Student: The target is a HEPN domain-containing protein from Flavobacterium.

Target sequence: MSEYITKSLNNFESAELLFDNEKYSSSIHCVYYSTYQIILYILKYKLNNEWDSFQERKYAESLNSKNFKEDSHNLTISFIKENITTTNETFGRLFDSKIGILKRYRHTADYKEDAIDTRTATISLDLSRTINDELIKHFAL

Starting minibinder: MTLEELKEALAAAERGEAKILDGIQDVLNARMSEAKKEIILNGMQQSSEDFYDEGQRIRRAMREAERREAREARGQ

Computed backbone of the complex, before any changes:
Amino acid sequence: MSEYITKSLNNFESAELLFDNEKYSSSIHCVYYSTYQIILYILKYKLNNEWDSFQERKYAESLNSKNFKEDSHNLTISFIKENITTTNETFGRLFDSKIGILKRYRHTADYKEDAIDTRTATISLDLSRTINDELIKHFAL
Amino acid sequence: MTLEELKEALAAAERGEAKILDGIQDVLNARMSEAKKEIILNGMQQSSEDFYDEGQRIRRAMREAERREAREARGQ
Repeated sequence: MSEYITKSLNNFESAELLFDNEKYSSSIHCVYYSTYQIILYILKYKLNNEWDSFQERKYAESLNSKNFKEDSHNLTISFIKENITTTNETFGRLFDSKIGILKRYRHTADYKEDAIDTRTATISLDLSRTINDELIKHFAL
Repeated sequence: MTLEELKEALAAAERGEAKILDGIQDVLNARMSEAKKEIILNGMQQSSEDFYDEGQRIRRAMREAERREAREARGQ
């Protein structure tokens, strides 16, 4: 099993455990990375003819990035969105909407002082599960 | 970034680190196999180190901002 798929599954289980212990910020962190790691798997192993181009864009952006981690995540998400949209425009738009909400919740969970309530953590779990299932179906994982 | 913006960014990175460390404690206390705990904690420890490293980069940027603002205050 790929290291990305193994990490994704472990992150999702960690998110469920953390949710059950009312550690909502950490739960959201883990579900975001669960989805992010599936995206990395797809880029590397299902879209491997585009992997080198993706890596070149990532390196080029790193040269002047003030926040390389967030810029790298945004590039990764944009790259997969563009690929999805090429073959299924409706799914591309729905994916963009869902991942955008999950990404915003992760940013709040990781960096803001705001308390994270049960509803936000529940939505984040549901979004990650849904996005992961849709990516698995679309890319025949 | 201004020095004030960098101070806010540092506090945010330190909160991210603290939140992951709290989550690590919950995993340590959870009912699961030691093999599963090891895999999960390895990833969470990497996340903790990433937040710490982010904080160190921000601290370096704060020192540069202090020097810049001091020069601007002197009209240089």

All structures and binding changes here are computational predictions, not observations.

What does the binder mutation D50N do?

Tutor: Predicted binding is weaker. D50, on helix 2, has no steady target contact, and the asparagine version cannot be placed reliably. The negative charge may matter, but the contacts do not explain the loss.

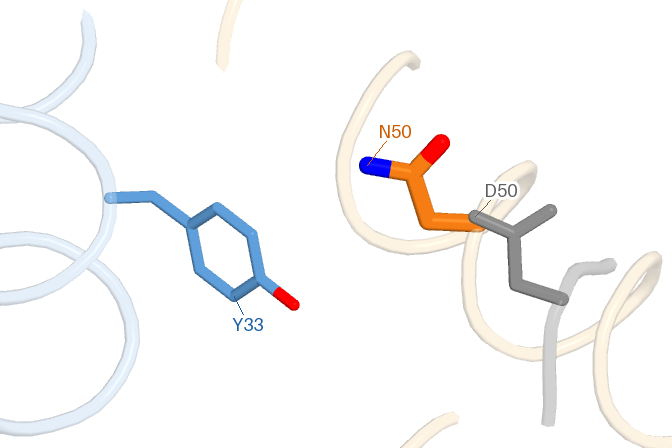
D50N near target Y33, with the old side chain in gray, the new one in orange and the target residue in blue. Here and below, any dashes link polar atoms that lie close in one sampled model; some don't hold up in repeat predictions, and the text doesn't count them.

Student: How about I20V, on helix 1?

Tutor: It is predicted to destabilize the complex. I20 rests against target H29. Valine keeps the branching but is a carbon shorter, and its contacts are unknown because the candidate's position on the target is uncertain.

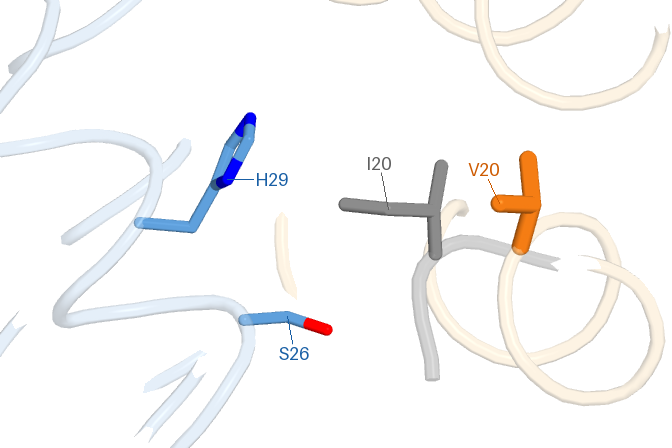
I20V laid onto the earlier design's pose, with target S26 and H29.

Student: And S47T, on helix 2?

Tutor: Predicted binding weakens. S47 lies against target H29 and hydrogen-bonds to it. Threonine keeps the hydroxyl, so its extra methyl may crowd the site, though there is no dependable pose to confirm that.

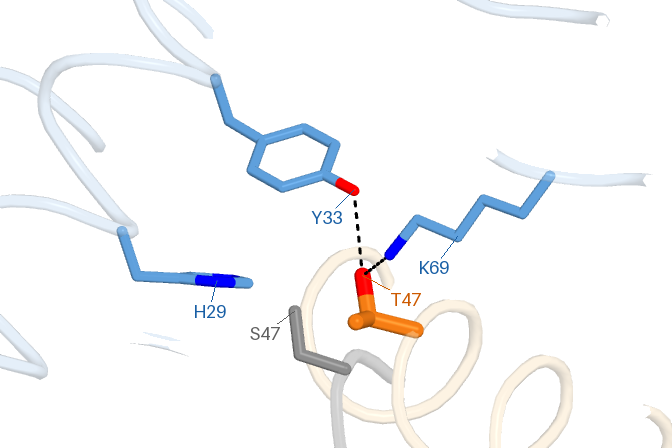
S47T with target H29, Y33 and K69.

Student: What happens with I20L?

Tutor: This candidate is also predicted to bind more weakly. Leucine matches isoleucine in size but branches farther from the backbone. With its docking unresolved, we cannot tell whether the contact with target H29 survives.

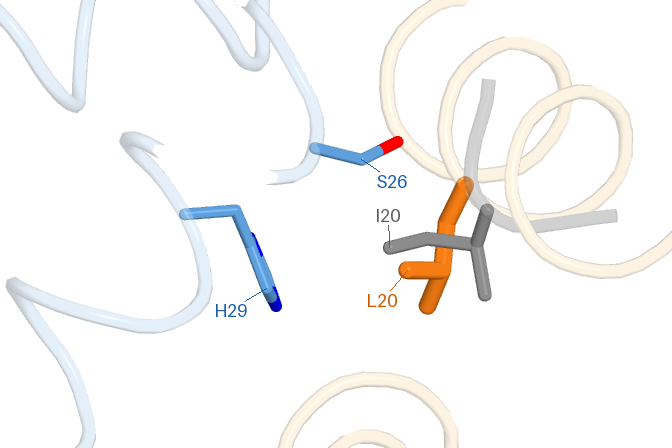
I20L beside target S26 and H29.

Student: What about K19Y, on helix 1?

Tutor: The prediction is a less stable complex, so the starting sequence remains the working design. K19 hydrogen-bonds to the backbone of target A109 and K112. A rigid tyrosine ring probably cannot copy that flexible reach, although no trustworthy pose emerges.

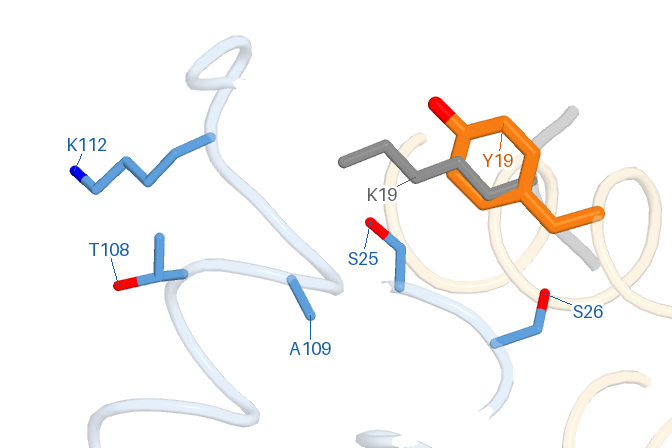
K19Y with target S25, S26, T108, A109 and K112.

Student: Suppose K19Q and G23D come together on helix 1.

Tutor: Predicted binding is stronger, and both enter the working design. Binder G23 only grazes target L18 and S26, whereas D23 lies against target K23 and S26 and hydrogen-bonds to S26. A carboxylate suits a spot offering a hydroxyl and a nearby positive charge. Q19 keeps the bond to target A109 but loses the one to K112. The binder also shifts, and its G16 loses a backbone hydrogen bond with target D110. This candidate alone cannot divide the credit.

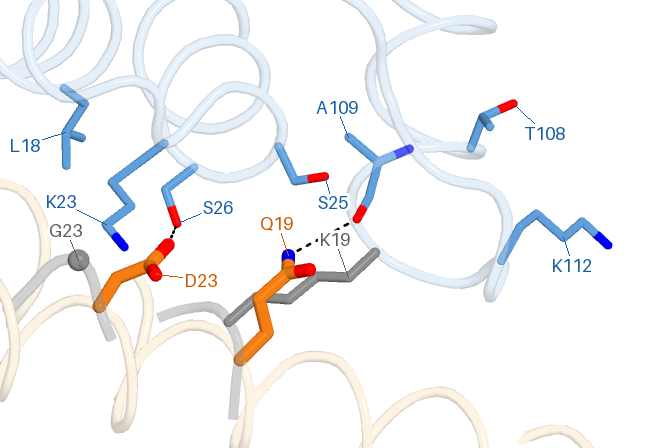
K19Q and G23D with target residues including K23, S26, A109 and K112.

Student: What does I24L do, one position along?

Tutor: It is predicted to stabilize the complex and is carried forward. Neither side chain touches the target consistently. On the other helix, binder I39 gains a backbone hydrogen bond to target N10. The benefit may be indirect, perhaps through leucine's greater preference for helices.

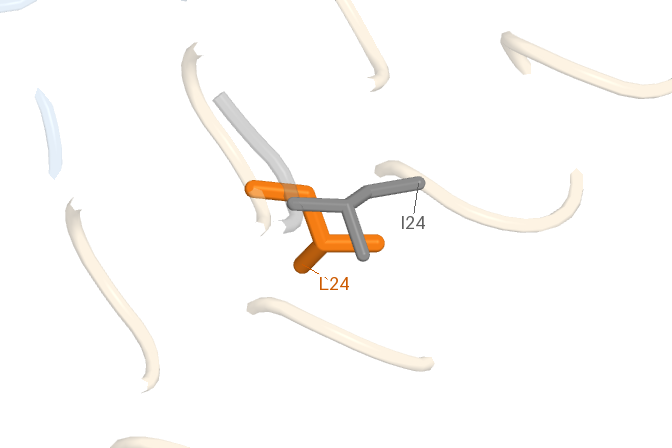
I24L, with no target residue close enough to be drawn.

Student: And if D23G restores the glycine?

Tutor: Predicted binding is much weaker, so D23 stays. Glycine has no side chain to meet target K23 or bond with S26, and the candidate has no reliable placement. This suggests that aspartate drives the gain from the earlier pair.

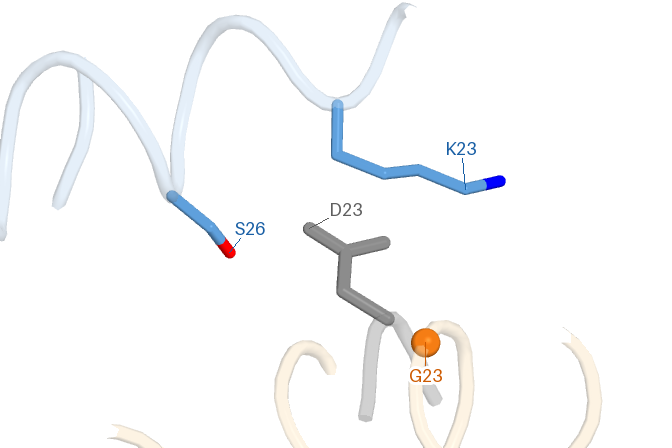
D23G laid onto the earlier design's pose, with target K23 and S26.

Student: How does M44I, on helix 2, fare?

Tutor: It weakens predicted binding. M44 leans on target L18, while isoleucine finds no lasting contact, perhaps because it is shorter and stiffer. The binder shifts, bringing its I20 against target S26 and its V27 against target N21. However, binder Q19 and I39 lose their hydrogen bonds to target A109 and N10, and binder F51 leaves target D110.

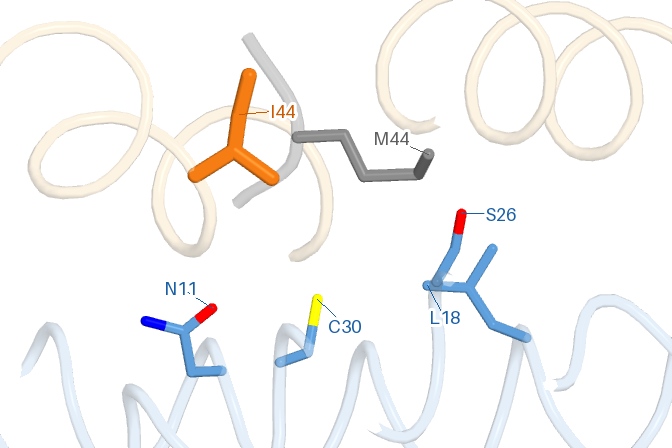
M44I with target N11, L18, S26 and C30.

Student: What about G43T with F51L, both on helix 2?

Tutor: Together they are predicted to destabilize the complex. G43 only brushes the target, while T43 meets its N11 and S14 and hydrogen-bonds to S14. F51 sits against target H29, D110 and Y111, but L51 merely skims K69 and Y111. Binder I40 gains contact with target S14, while binder Q19 and I39 lose hydrogen bonds. Losing the ring is a plausible cost, but the two effects are not separated.

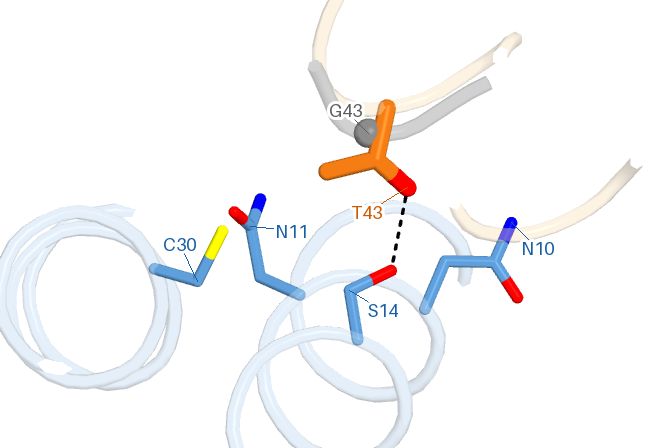
G43T with target N10, N11, S14 and C30.

Student: What comes of I20A?

Tutor: Predicted binding is about the same, and the working design keeps I20. Alanine gives up target H29 and scarcely reaches S26. Binder Q19 and I39 lose hydrogen bonds to target A109 and S14. New contacts may compensate: binder M44 meets target S26, binder D50 hydrogen-bonds to target Y33, and binder R57 meets target F68. Since valine and leucine both fare worse than isoleucine in the starting design, no simple size rule fits.

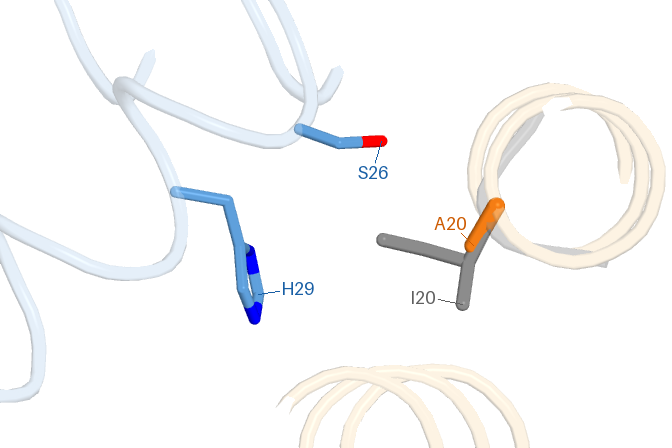
I20A beside target S26 and H29.

Student: And G43A by itself?

Tutor: Predicted binding is much stronger, and A43 joins the working design. Like glycine, alanine only lightly touches target N10, N11 and S14. Binder I40 gains contact with target S14, while binder I39 loses its backbone bond to target N10. Those changes hardly explain so large a gain. Alanine may steady helix 2 while staying small enough to fit.

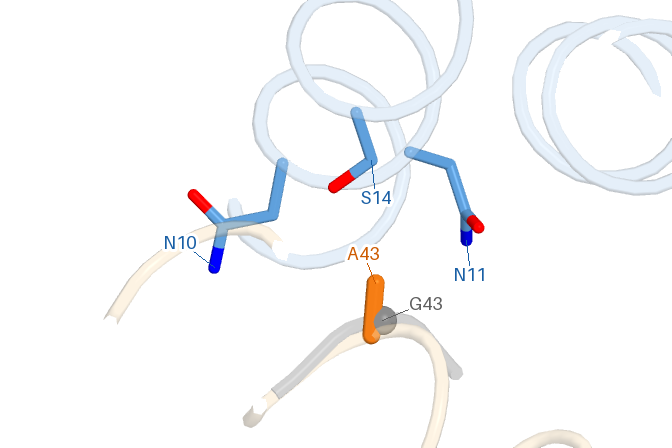
G43A with target N10, N11 and S14.

Student: What does I39D do, a turn earlier on that helix?

Tutor: It is predicted to destabilize the complex greatly. I39 rests against target E13 and makes a backbone hydrogen bond to S14. Aspartate would replace a nonpolar surface with a negative charge near that glutamate. Repulsion is plausible, but the bound arrangement is too uncertain to show it.

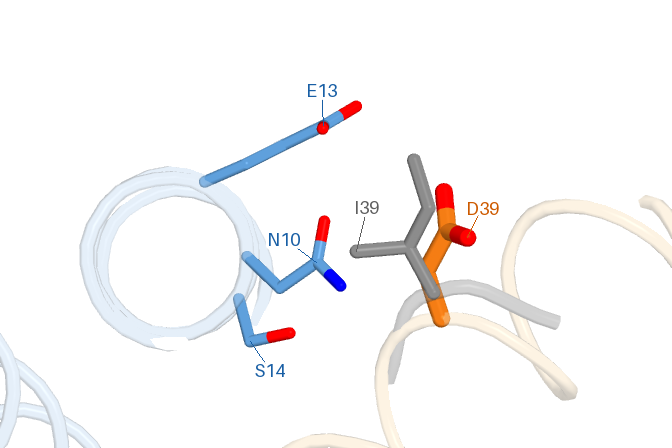
I39D with target N10, E13 and S14.

Student: How about F51M?

Tutor: Much weaker binding is predicted, with no convincing pose. The phenylalanine ring spans target H29, D110 and Y111. Methionine is hydrophobic too, but like leucine it lacks a flat aromatic face, which this patch appears to prefer.

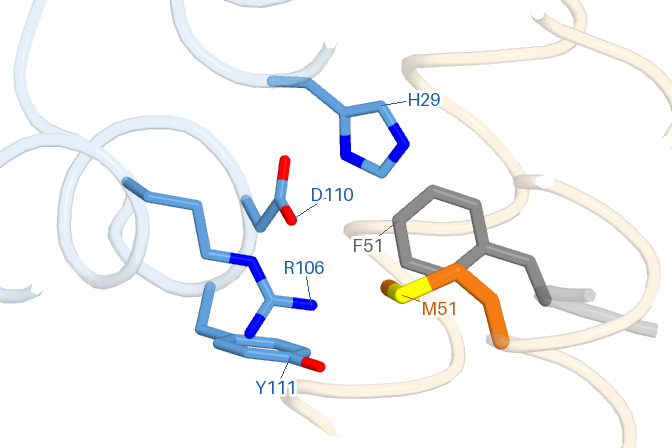
F51M with target H29, R106, D110 and Y111.

Student: What if E54R reverses a charge on helix 2?

Tutor: Predicted binding falls sharply. E54 forms a salt bridge with target K69, and both touches and hydrogen-bonds to target Y111. Arginine still touches Y111 but loses both polar interactions, and its positive charge probably sits poorly near the lysine.

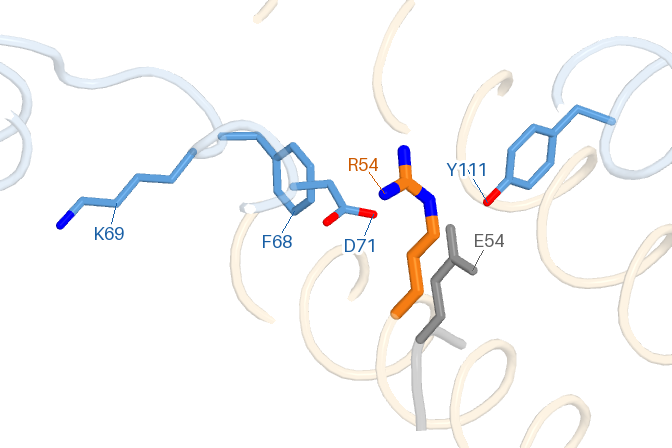
E54R with target F68, K69, D71 and Y111.

Student: And V27A on helix 1, combined with E54D?

Tutor: The pair is predicted to destabilize the complex severely. V27 brushes target L18, N21 and K23, and A27 brushes only L18. D54 keeps the hydrogen bond to target Y111 and touches K69, but the salt bridge is gone. Binder M44 also loses target L18. Aspartate may be too short here, though either mutation could contribute.

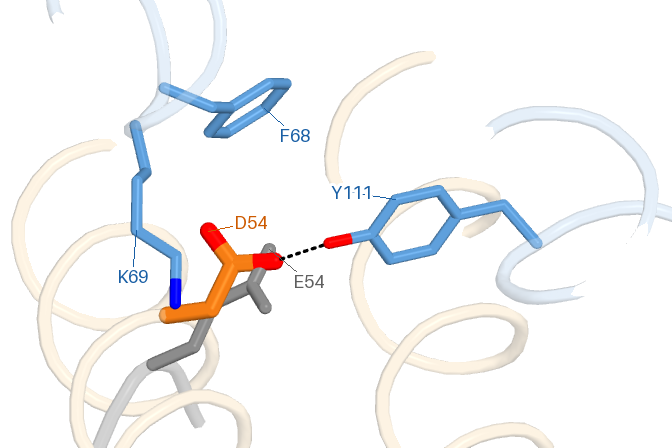
E54D with target F68, K69 and Y111.

Student: What happens when Q19K brings back the lysine?

Tutor: Predicted binding is stronger, so the working design takes K19. Glutamine bonds to the backbone of target A109, whereas lysine reaches that of K112 as well, its amino group being well suited to backbone carbonyls. Binder G16 regains its backbone bond with target D110, although binder R15 loses its salt bridge with target E113. A mutation inherited from a favorable pair need not be favorable itself.

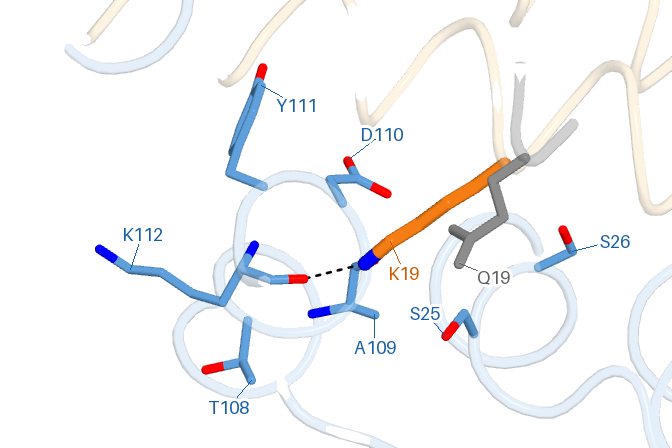
Q19K with target residues including A109, D110, Y111 and K112.

Student: With K19 in place, what does D23G do?

Tutor: Predicted binding is far weaker, and D23 is retained. Its close contact with target K23 and hydrogen bond to S26 give way to glancing contacts with L18 and S26. Binder I39 also loses its backbone bond to target S14. Aspartate is thus favored with either residue at binder position 19.

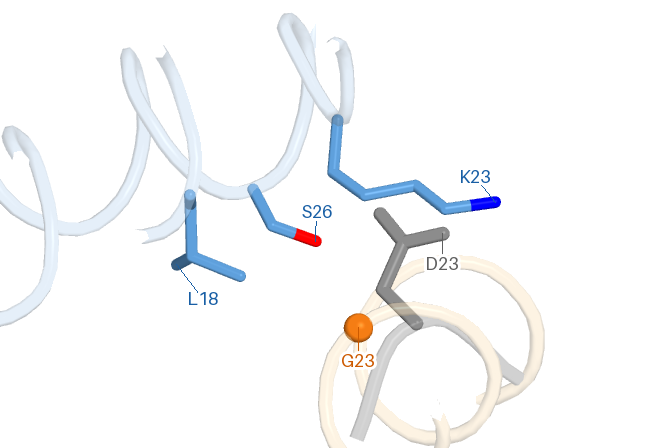
D23G with target L18, K23 and S26.

Student: Which design is best overall?

Tutor: The one carrying G23D, I24L and G43A. Its predicted binding is much stronger than the starting design's, and its interface is modelled with confidence.

Final sequence: MTLEELKEALAAAERGEAKILDDLQDVLNARMSEAKKEIILNAMQQSSEDFYDEGQRIRRAMREAERREAREARGQ

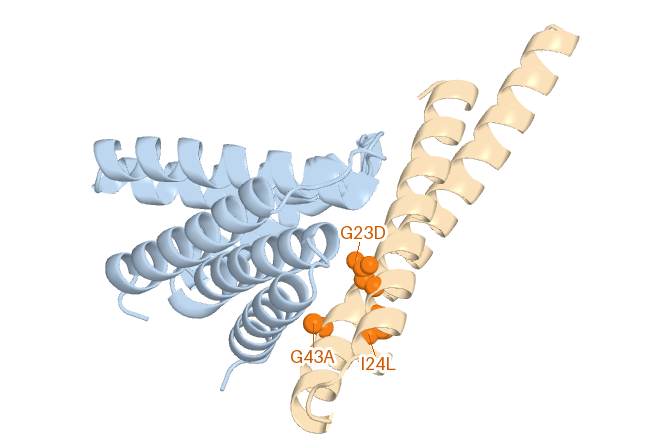
The whole final complex, with the target in pale blue, the binder in pale orange and side chains that differ from the start as orange spheres.

Student: So what does this target want from a binder?

Tutor: On helix 1, the predictions favor lysine at 19 for the backbone of target A109 and K112, and aspartate at 23 for target K23 and S26. Binder D26 adds a salt bridge to that same K23. Leucine is preferred at 24, and isoleucine suits 20, although alanine is tolerated.

On helix 2, they favor an aromatic ring at 51 against target H29, D110 and Y111, and glutamate at 54 to reach target K69 and Y111. They also favor nonpolar isoleucine at 39, compact alanine at 43, flexible methionine at 44 against target L18, and a small serine at 47 for target H29.

They weigh most heavily against glycine at 23 or 43, aspartate at 39, methionine at 51, arginine at 54, and V27A paired with E54D. Even conservative mutations such as I20V, I20L, S47T and D50N weaken predicted binding, so similar chemistry does not guarantee a similar fit.